# Mutating a minibinder against a GCN5-related N-acetyltransferase

The starting design is an 86-residue minibinder that lays a five-stranded sheet and a helix against a GCN5-related N-acetyltransferase from Paenibacillaceae. All structures and binding outcomes here are computed rather than measured.

Target sequence: MVNWTNDNEHGGILISTDLSLLNVAEAYDYLHKHMYWAANLQFETFQKAVQHSAVVIAAYDTEAEGRLAGFARVVSDRATFAYLLDVFVVTEYRGQGISKRMMRTLMDHPDLQGLRRFLLVTKDAHGLYAQFGFQPLKDEGKWMHIYNPGD

Starting binder sequence: LNKKDFELKETASNEFQVRYKAKLGGYSALLWYNKEMKVLAVLVKHPDGSSKLASTDVDTEEEVYEAGRDVVYLVAEMHEEAMRRQ

Structure prediction before any mutation:
């Protein structure tokens, strides 16, 4: 059976939530080598995280044989809550609006509508996420976590 | 359009995925075969620069050539028909 999707390809970059396009090792290699929070992340842990994410989105360079250009994943119950994490754009592809295109696709995603809360943590991209309605948390002291820093 | 003119070339492979590029007449394509999901995704680029993404179940890597050819051909024929219906 052939399944059809709307093409989200522009300027040689395809944005897709189709997991069959994702080379999970390619995404892991970038995270592990370049993201400080993932320096001790094990491949098998990342595989499991991707498998259990409600939506995984990536950007692919169709002029470089599908090379990964960007990635993000969303943990969600598809009803009340979502958490966006592991967001990156590969260095050579920055400045082309890829993060914005990925966010637009996520905000329009049918499984992520009607949520009471859509959460993320960002060091320096507040302006990007504000364009999509994200705001700093009020009453930060009401949020609690158990934090286990990776090795 | 003739299926025998289909060309497929592997461009990358690891234990999770094989990638290809393909041609059929004025149409080109990128293909991704996910070994675990057993799904072939095909991005077909039309001669006019527009594109279409499709996917189909493919049980083995050996079947990718025939499945990819059939998908690219189907997409190309649909595009040719759409152009005739102007």
């Amino acid at each position: 059976m052939v399944n059809w999707t709307n093409d989200n390809e522009h300027g040689g970059i395809l944005i897709s939530t189709d997991l069959s396009l994702l080379n999970v090792a390619e995404a892991y290699d970038y995270l592990h080598k370049h993201m400080y929070w993932a320096a001790n992340l094990q491949f098998e842990t990342f595989q499991k995280a991707v498998q259990h994410s409600a939506v995984v989105i990536a950007a692919y360079d169709t002029e470089a044989e599908g090379r990964l250009a960007g990635f993000a994943r969303v943990v969600s119950d598809r009803a009340t809550f979502a958490y966006l994490l592991d967001v990156f754009v590969v260095t050579e592809y920055r400045g082309q609006g890829i993060s914005k295109r990925m966010m637009r696709t996520l905000m329009d995603h049918p499984d992520l509508q009607g949520l009471r809360r859509f959460l993320l943590v960002t060091k320096d991209a507040h302006g990007l996420y504000a364009q999509f309605g994200f705001q700093p948390l009020k009453d930060e002291g009401k949020w609690m976590h158990i934090y286990n820093p990776g090795d | 359009l003739n299926k025998k003119d289909f060309e497929l070339k592997e461009t990358a492979s690891n234990e999770f995925q094989v990638r290809y590029k393909a041609k059929l007449g004025g149409y080109s394509a990128l293909l991704w075969y996910n070994k675990e999901m057993k799904v072939l995704a095909v991005l077909v680029k039309h001669p006019d620069g527009s594109s279409k993404l499709a996917s189909t179940d493919v049980d083995t890597e050996e079947e990718v050539y025939e499945a990819g050819r059939d998908v690219v051909y189907l997409v190309a024929e649909m595009h040719e028909e759409a152009m005739r219906r102007q």

The binder's fifth strand pairs with the target's N-terminal strand, Leu53 and Ser55 making backbone hydrogen bonds to target Thr5 and Asn3. Beside them, binder Ser51 hydrogen-bonds to target Asp7, while binder Lys52, Ala54, Leu74, Val75 and Met78 surround target Trp4. In the middle of the sheet, binder Trp32 and Ala41 meet target Leu21. Farther across, binder Arg19 and Lys21 form salt bridges with target Glu26 and Glu65, respectively.

Each step mutates the binder and compares it with the baseline, the best design so far.

## 1. T11R and M37S

T11R with M37S is a predicted loss for binding. Binder Arg11, on the first strand, keeps threonine's contact with target Glu65 and adds a salt bridge. In a binder loop, however, Met37 rested against target Leu19 and Ser20, whereas serine only grazes Ser20. The lost packing may outweigh the new charge pair, although the mutations are not separated here.

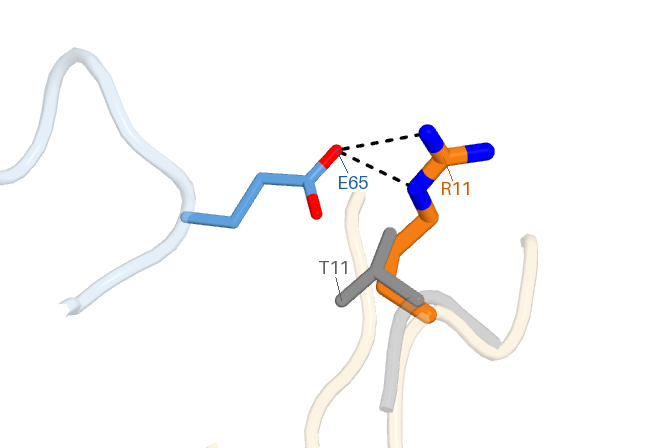
T11R beside target Glu65, with the old side chain gray, the new one orange and target residues blue. Dashes in these pictures mark polar contacts in a single prediction; the description keeps to bonds found in a majority of the models.

## 2. S51T and H79W

With S51T and H79W, the binder is expected to hold the target far more loosely. No reliable bound arrangement emerges. Binder Ser51 had hydrogen-bonded to target Asp7, while helix residue His79 had no consistent target contact. Threonine keeps a hydroxyl but adds a branch, and tryptophan adds bulk; either could be responsible.

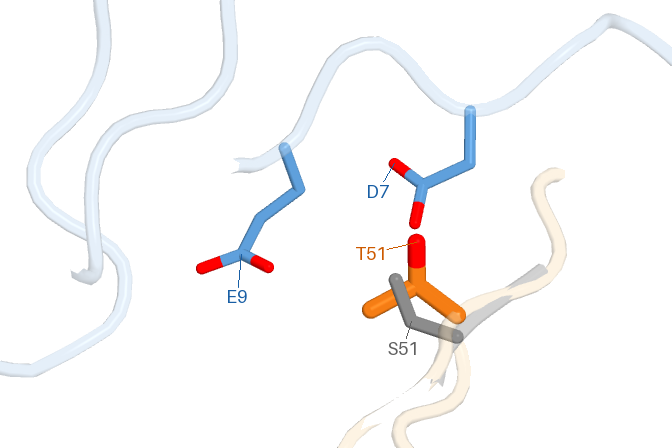
S51T laid onto the earlier design's pose, near target Asp7 and Glu9.

## 3. M37V and S51E

When M37V and S51E are modeled, the complex is strongly destabilized. Binder Val37 touches target Ser20 but no longer reaches Leu19. Binder Glu51 gives up serine's hydrogen bond to target Asp7 and sits against target Glu9. Repulsion in this acidic loop plausibly compounds the reduced packing.

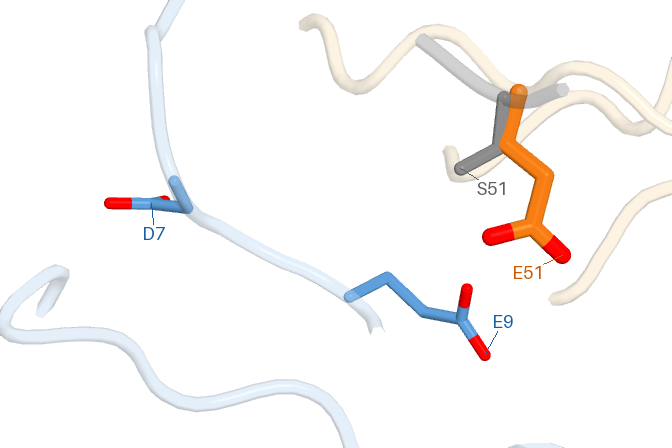
S51E near target Asp7 and Glu9.

## 4. L30E and S51V

For L30E with S51V, the model expects binding to fall sharply. It cannot place the binder with confidence, so any explanation rests on the old contacts. Binder Leu30, on the third strand, lay against target Thr62 and Glu65, an acidic neighborhood likely to disfavor glutamate. Valine at binder position 51 has no hydroxyl to offer target Asp7.

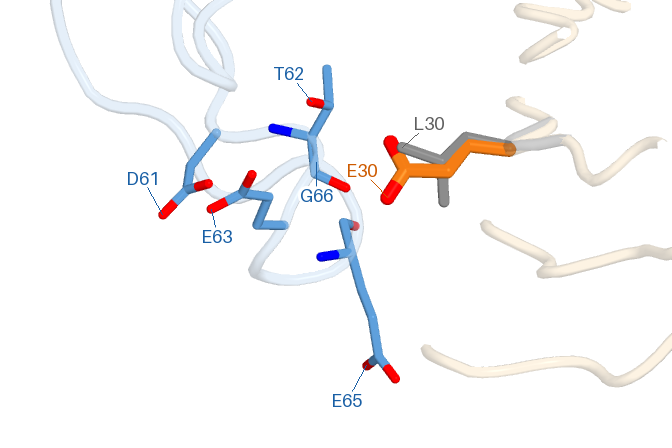
L30E laid onto the earlier design's pose, near target Asp61, Thr62, Glu63, Glu65 and Gly66.

## 5. A54N

A54N is a computed loss for binding. Binder Ala54 sat against target Trp4, but asparagine finds no stable partner. Binder Leu53 also loses its backbone pairing with target Thr5, and binder Ser51 its bond to Asp7. A new salt bridge from binder Lys45 to target Glu63 does not compensate. The larger side chain appears to disturb the paired strands.

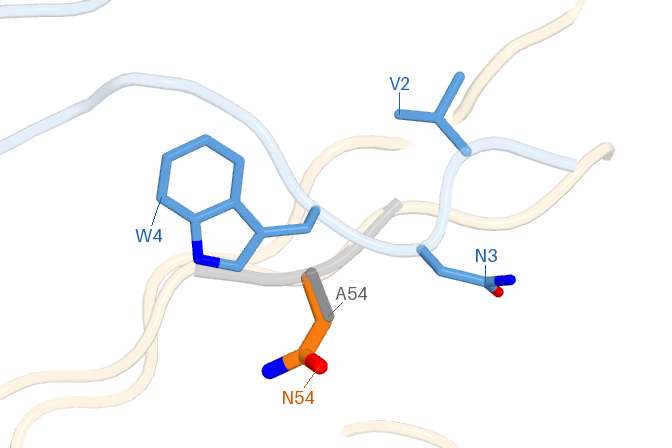
A54N beside target Val2, Asn3 and Trp4.

## 6. M37T

The M37T variant is predicted to bind the target more loosely. Like serine, threonine at this binder position misses target Leu19 and only brushes Ser20. This isolated mutation suggests that methionine's long, nonpolar side chain is useful, and that its removal contributed in steps 1 and 3.

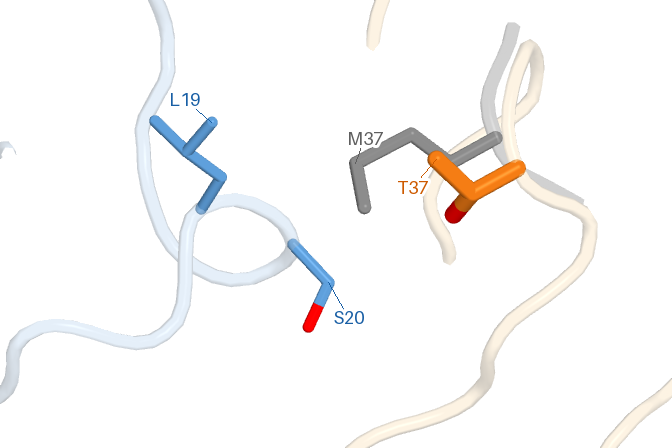
M37T near target Leu19 and Ser20.

## 7. Q17N and L74F

When Q17N and L74F are modeled, the complex is destabilized. Binder Gln17, on the second strand, hydrogen-bonded to the backbone of target Leu21; the shorter asparagine bonds to target Asn23 instead. Binder Phe74 contacts target Trp4, as leucine did. The lost backbone bond or a poorer fit around Trp4 could each account for the result.

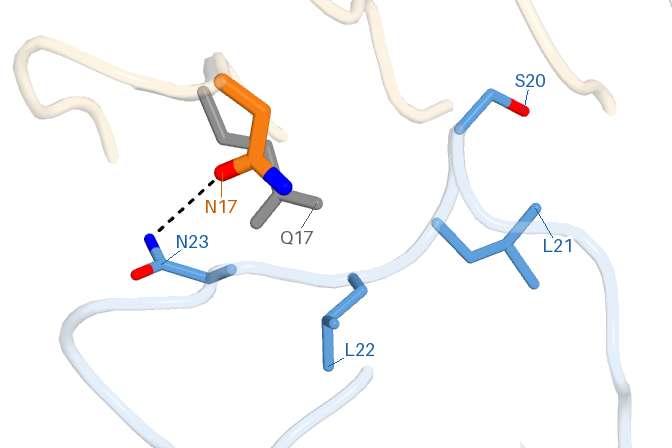
Q17N beside target Ser20, Leu21, Leu22 and Asn23.

## 8. W32V and L74I

For W32V with L74I, the model expects binding to fall. Binder Val32 still touches target Leu21, and binder Ile74 still touches target Trp4. Elsewhere, binder Arg19 exchanges its salt bridge with target Glu26 for further backbone bonds, and binder Leu30 leaves target Thr62. Removing a large ring may let the sheet settle differently, though Ile74 could also contribute.

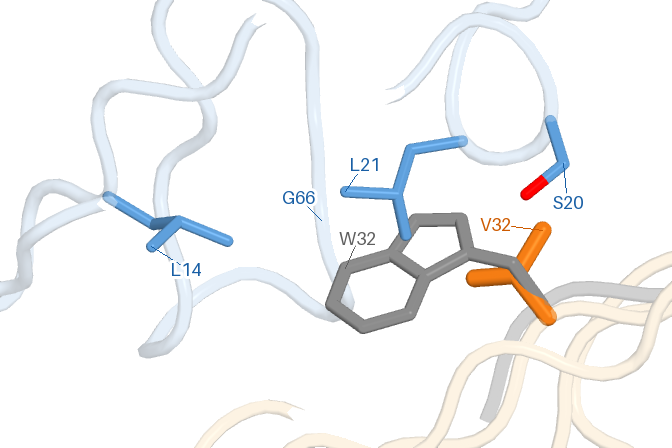
W32V near target Leu14, Ser20, Leu21 and Gly66.

## 9. W32F and A41M

W32F with A41M is a predicted gain for binding. Binder Phe32 retains the contact with target Leu21 and adds Gly66. On the fourth strand, binder Ala41 touched only Leu21, whereas methionine also reaches target Asp18 and Ser20. Fuller packing around this exposed leucine is the likely benefit. Both mutations enter the baseline.

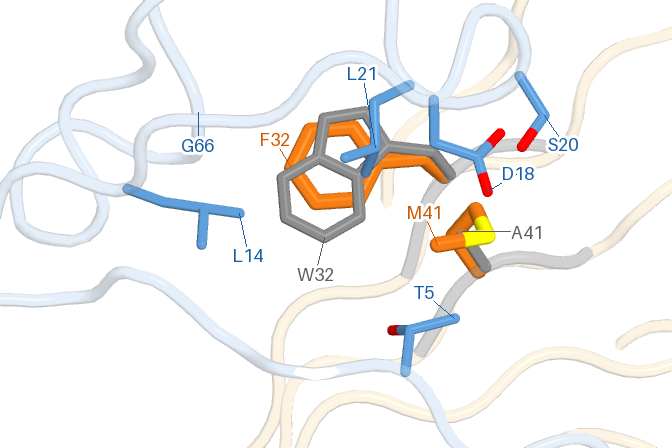
W32F and A41M among target Thr5, Leu14, Asp18, Ser20, Leu21 and Gly66.

## 10. L53F and A54I

With L53F and A54I, the binder is expected to bind far more loosely. Binder Phe53 keeps its backbone bonds to target Thr5 and newly reaches Leu14 and Leu21, while binder Ile54 touches target Val2 as well as Trp4. Yet binder Ser51 loses target Asp7, and binder Leu74 loses Trp4. The added bulk seems to displace existing contacts.

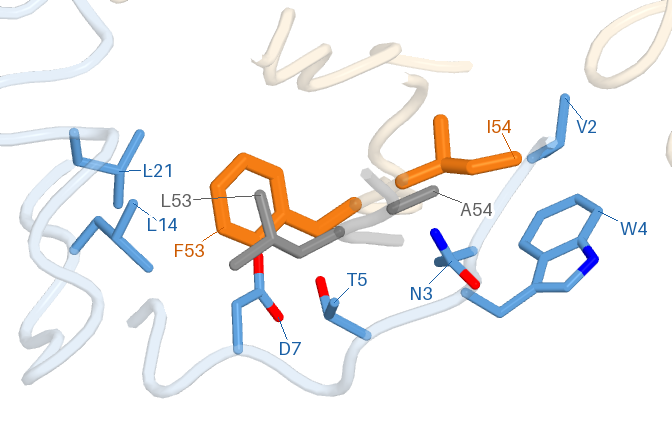
L53F and A54I among target Val2, Asn3, Trp4, Thr5, Asp7, Leu14 and Leu21.

## 11. L53P

When L53P is modeled, the complex is severely destabilized. Binder Pro53 touches target Trp4 but loses leucine's backbone bonds to Thr5 and its contact with Asp7. The bond from binder Ser51 to Asp7 also disappears. Proline has no amide hydrogen to donate and fits strands poorly, which probably explains the disrupted pairing.

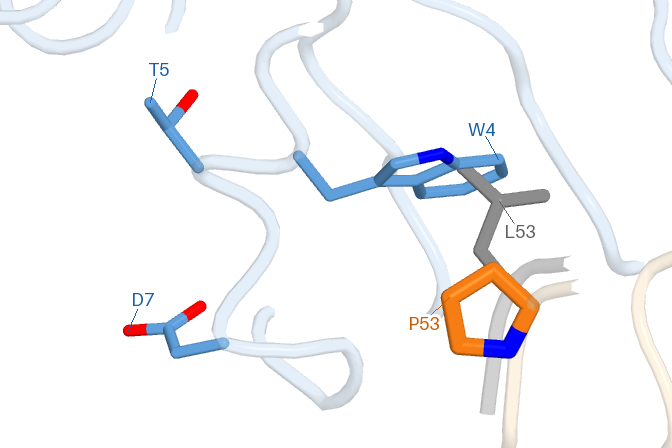
L53P beside target Trp4, Thr5 and Asp7.

## 12. R19A and K21P

For R19A with K21P, the model expects binding to fall steeply. No dependable complex is found. Binder Arg19 had engaged target Glu26 and the backbone of Gly66, and binder Lys21 had paired with target Glu65. Both positive charges are now gone, and proline may also distort the second strand, so the cause cannot be narrowed further.

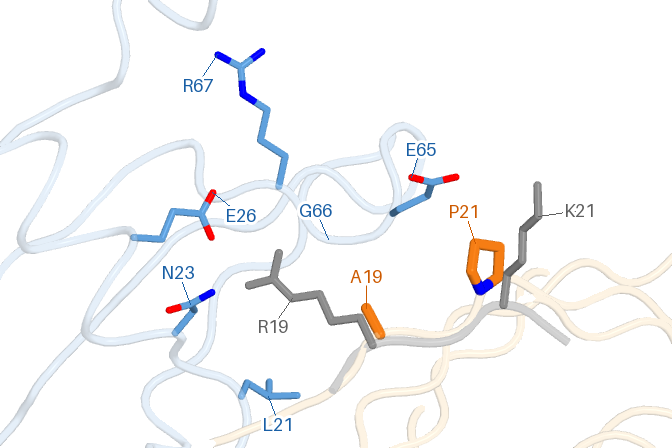
R19A and K21P laid onto the earlier design's pose, near target Leu21, Asn23, Glu26, Glu65, Gly66 and Arg67.

## 13. V39F and L53F

V39F with L53F is a large predicted loss for binding. Binder Val39 rested on target Ser20, which phenylalanine scarcely contacts. Binder Phe53 again reaches target Leu14 and Leu21, this time losing its bonds to Thr5. Binder Met41 loses target Asp18 and Ser20, and binder Ser51 loses Asp7. Crowding is plausible, but neither ring is tested alone.

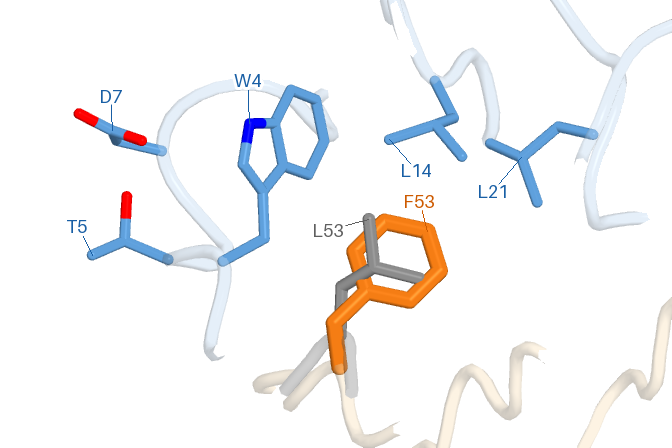
L53F near target Trp4, Thr5, Asp7, Leu14 and Leu21.

## 14. F32W and D57R

With F32W and D57R, the binder is predicted to bind about as before. Binder Trp32 contacts target Leu21 and Gly66, just as phenylalanine does. At binder position 57, arginine remains as marginal to target Met1 as aspartate was. Either ring seems acceptable at position 32, hinting that Met41 drove the gain in step 9, although D57R clouds the comparison. The baseline is unchanged.

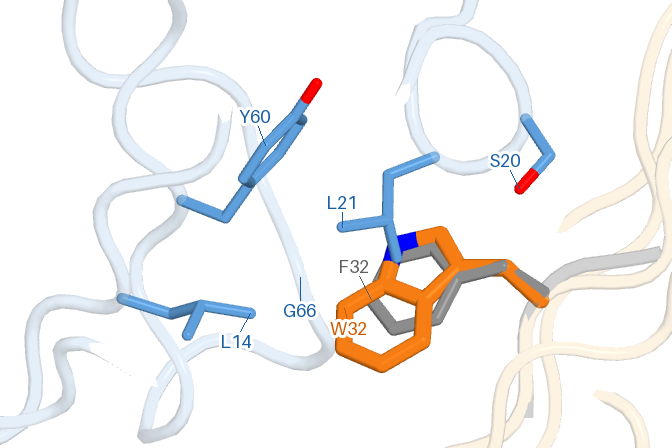
F32W near target Leu14, Ser20, Leu21, Tyr60 and Gly66.

## 15. A54R

When A54R is modeled, the complex is destabilized. Binder Arg54 loses alanine's contact with target Trp4 and gains no lasting replacement. Its binder neighbors suffer too: Ser51 releases target Asp7, Lys52 leaves Trp4, and Leu53 loses its backbone pairing with Thr5. Together with asparagine and isoleucine, this points to a site with little spare room.

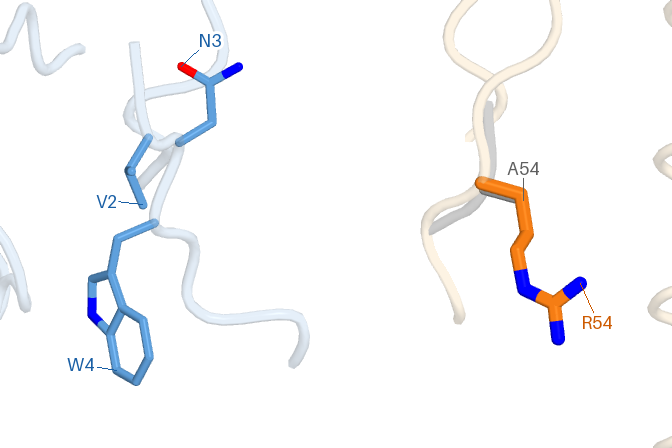
A54R beside target Val2, Asn3 and Trp4.

## 16. V39I

For V39I, the model expects binding to hold. Isoleucine, on the binder's fourth strand, meets target Ser20 as valine does, and the other contacts persist. The extra carbon is apparently tolerated without finding a new partner, and the baseline keeps Val39.

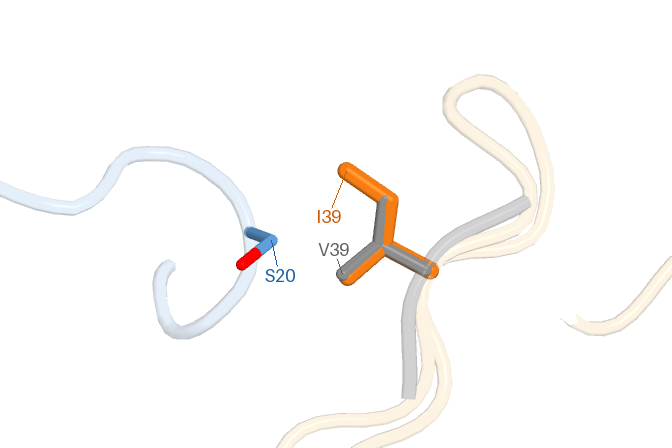
V39I beside target Ser20.

## 17. L43F

L43F is a predicted gain for binding. On the binder's fourth strand, Leu43 touched only target Thr62; phenylalanine keeps that contact and extends to target Glu9 and Leu14. Binder Gln17 also gains a hydrogen bond to the backbone of target Ser20. The ring appears to fill available space without displacing its neighbors, and L43F joins the baseline.

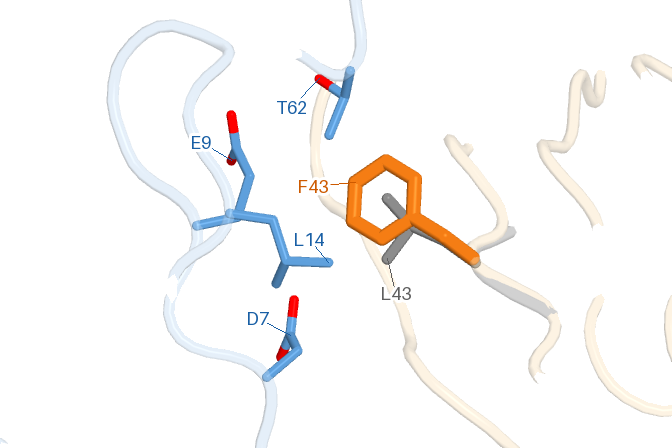
L43F among target Asp7, Glu9, Leu14 and Thr62.

## The final design and what the target favors

The best design carries W32F, A41M and L43F, and is predicted to bind far better than the start, with a confidently modeled interface.

Final binder sequence: LNKKDFELKETASNEFQVRYKAKLGGYSALLFYNKEMKVLMVFVKHPDGSSKLASTDVDTEEEVYEAGRDVVYLVAEMHEEAMRRQ

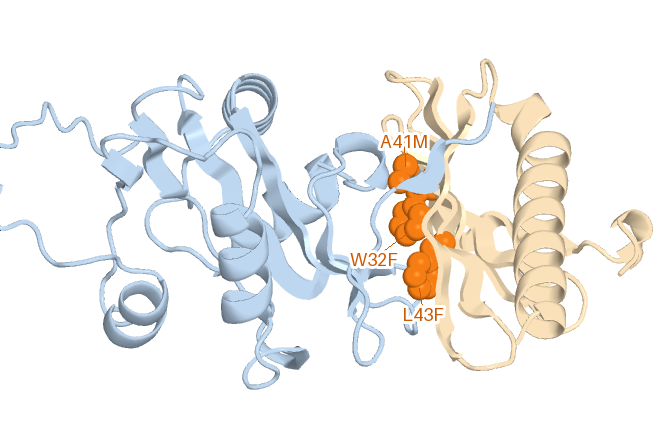
The whole final complex, with the target pale blue, the binder pale orange and side chains that differ from the start as orange spheres.

The predictions favor fuller nonpolar packing from the middle of the binder's sheet: an aromatic ring at position 32 and methionine at 41 around target Leu21, and phenylalanine at 43 against target Glu9, Leu14 and Thr62. Near target Ser20, they prefer methionine to shorter residues at binder position 37, and accept valine or isoleucine at 39.

Along the target's N-terminal strand, they favor preserving the close fit. That means intact backbone pairing through binder Leu53 and Ser55, a small Ala54, and nonpolar helix residues covering target Trp4. On evidence from paired mutations only, they also favor keeping binder Ser51 for target Asp7, Gln17 for the backbone near target Leu21, Leu30 by target Thr62, and Arg19 and Lys21 opposite target Glu26 and Glu65.

The changes to avoid, by these predictions, are proline in the pairing strand, larger residues at binder position 54, and probably phenylalanine at 53 or negative charge facing the target's acidic loops. Added contacts appear to help only when the strand pairing and nearby packing survive.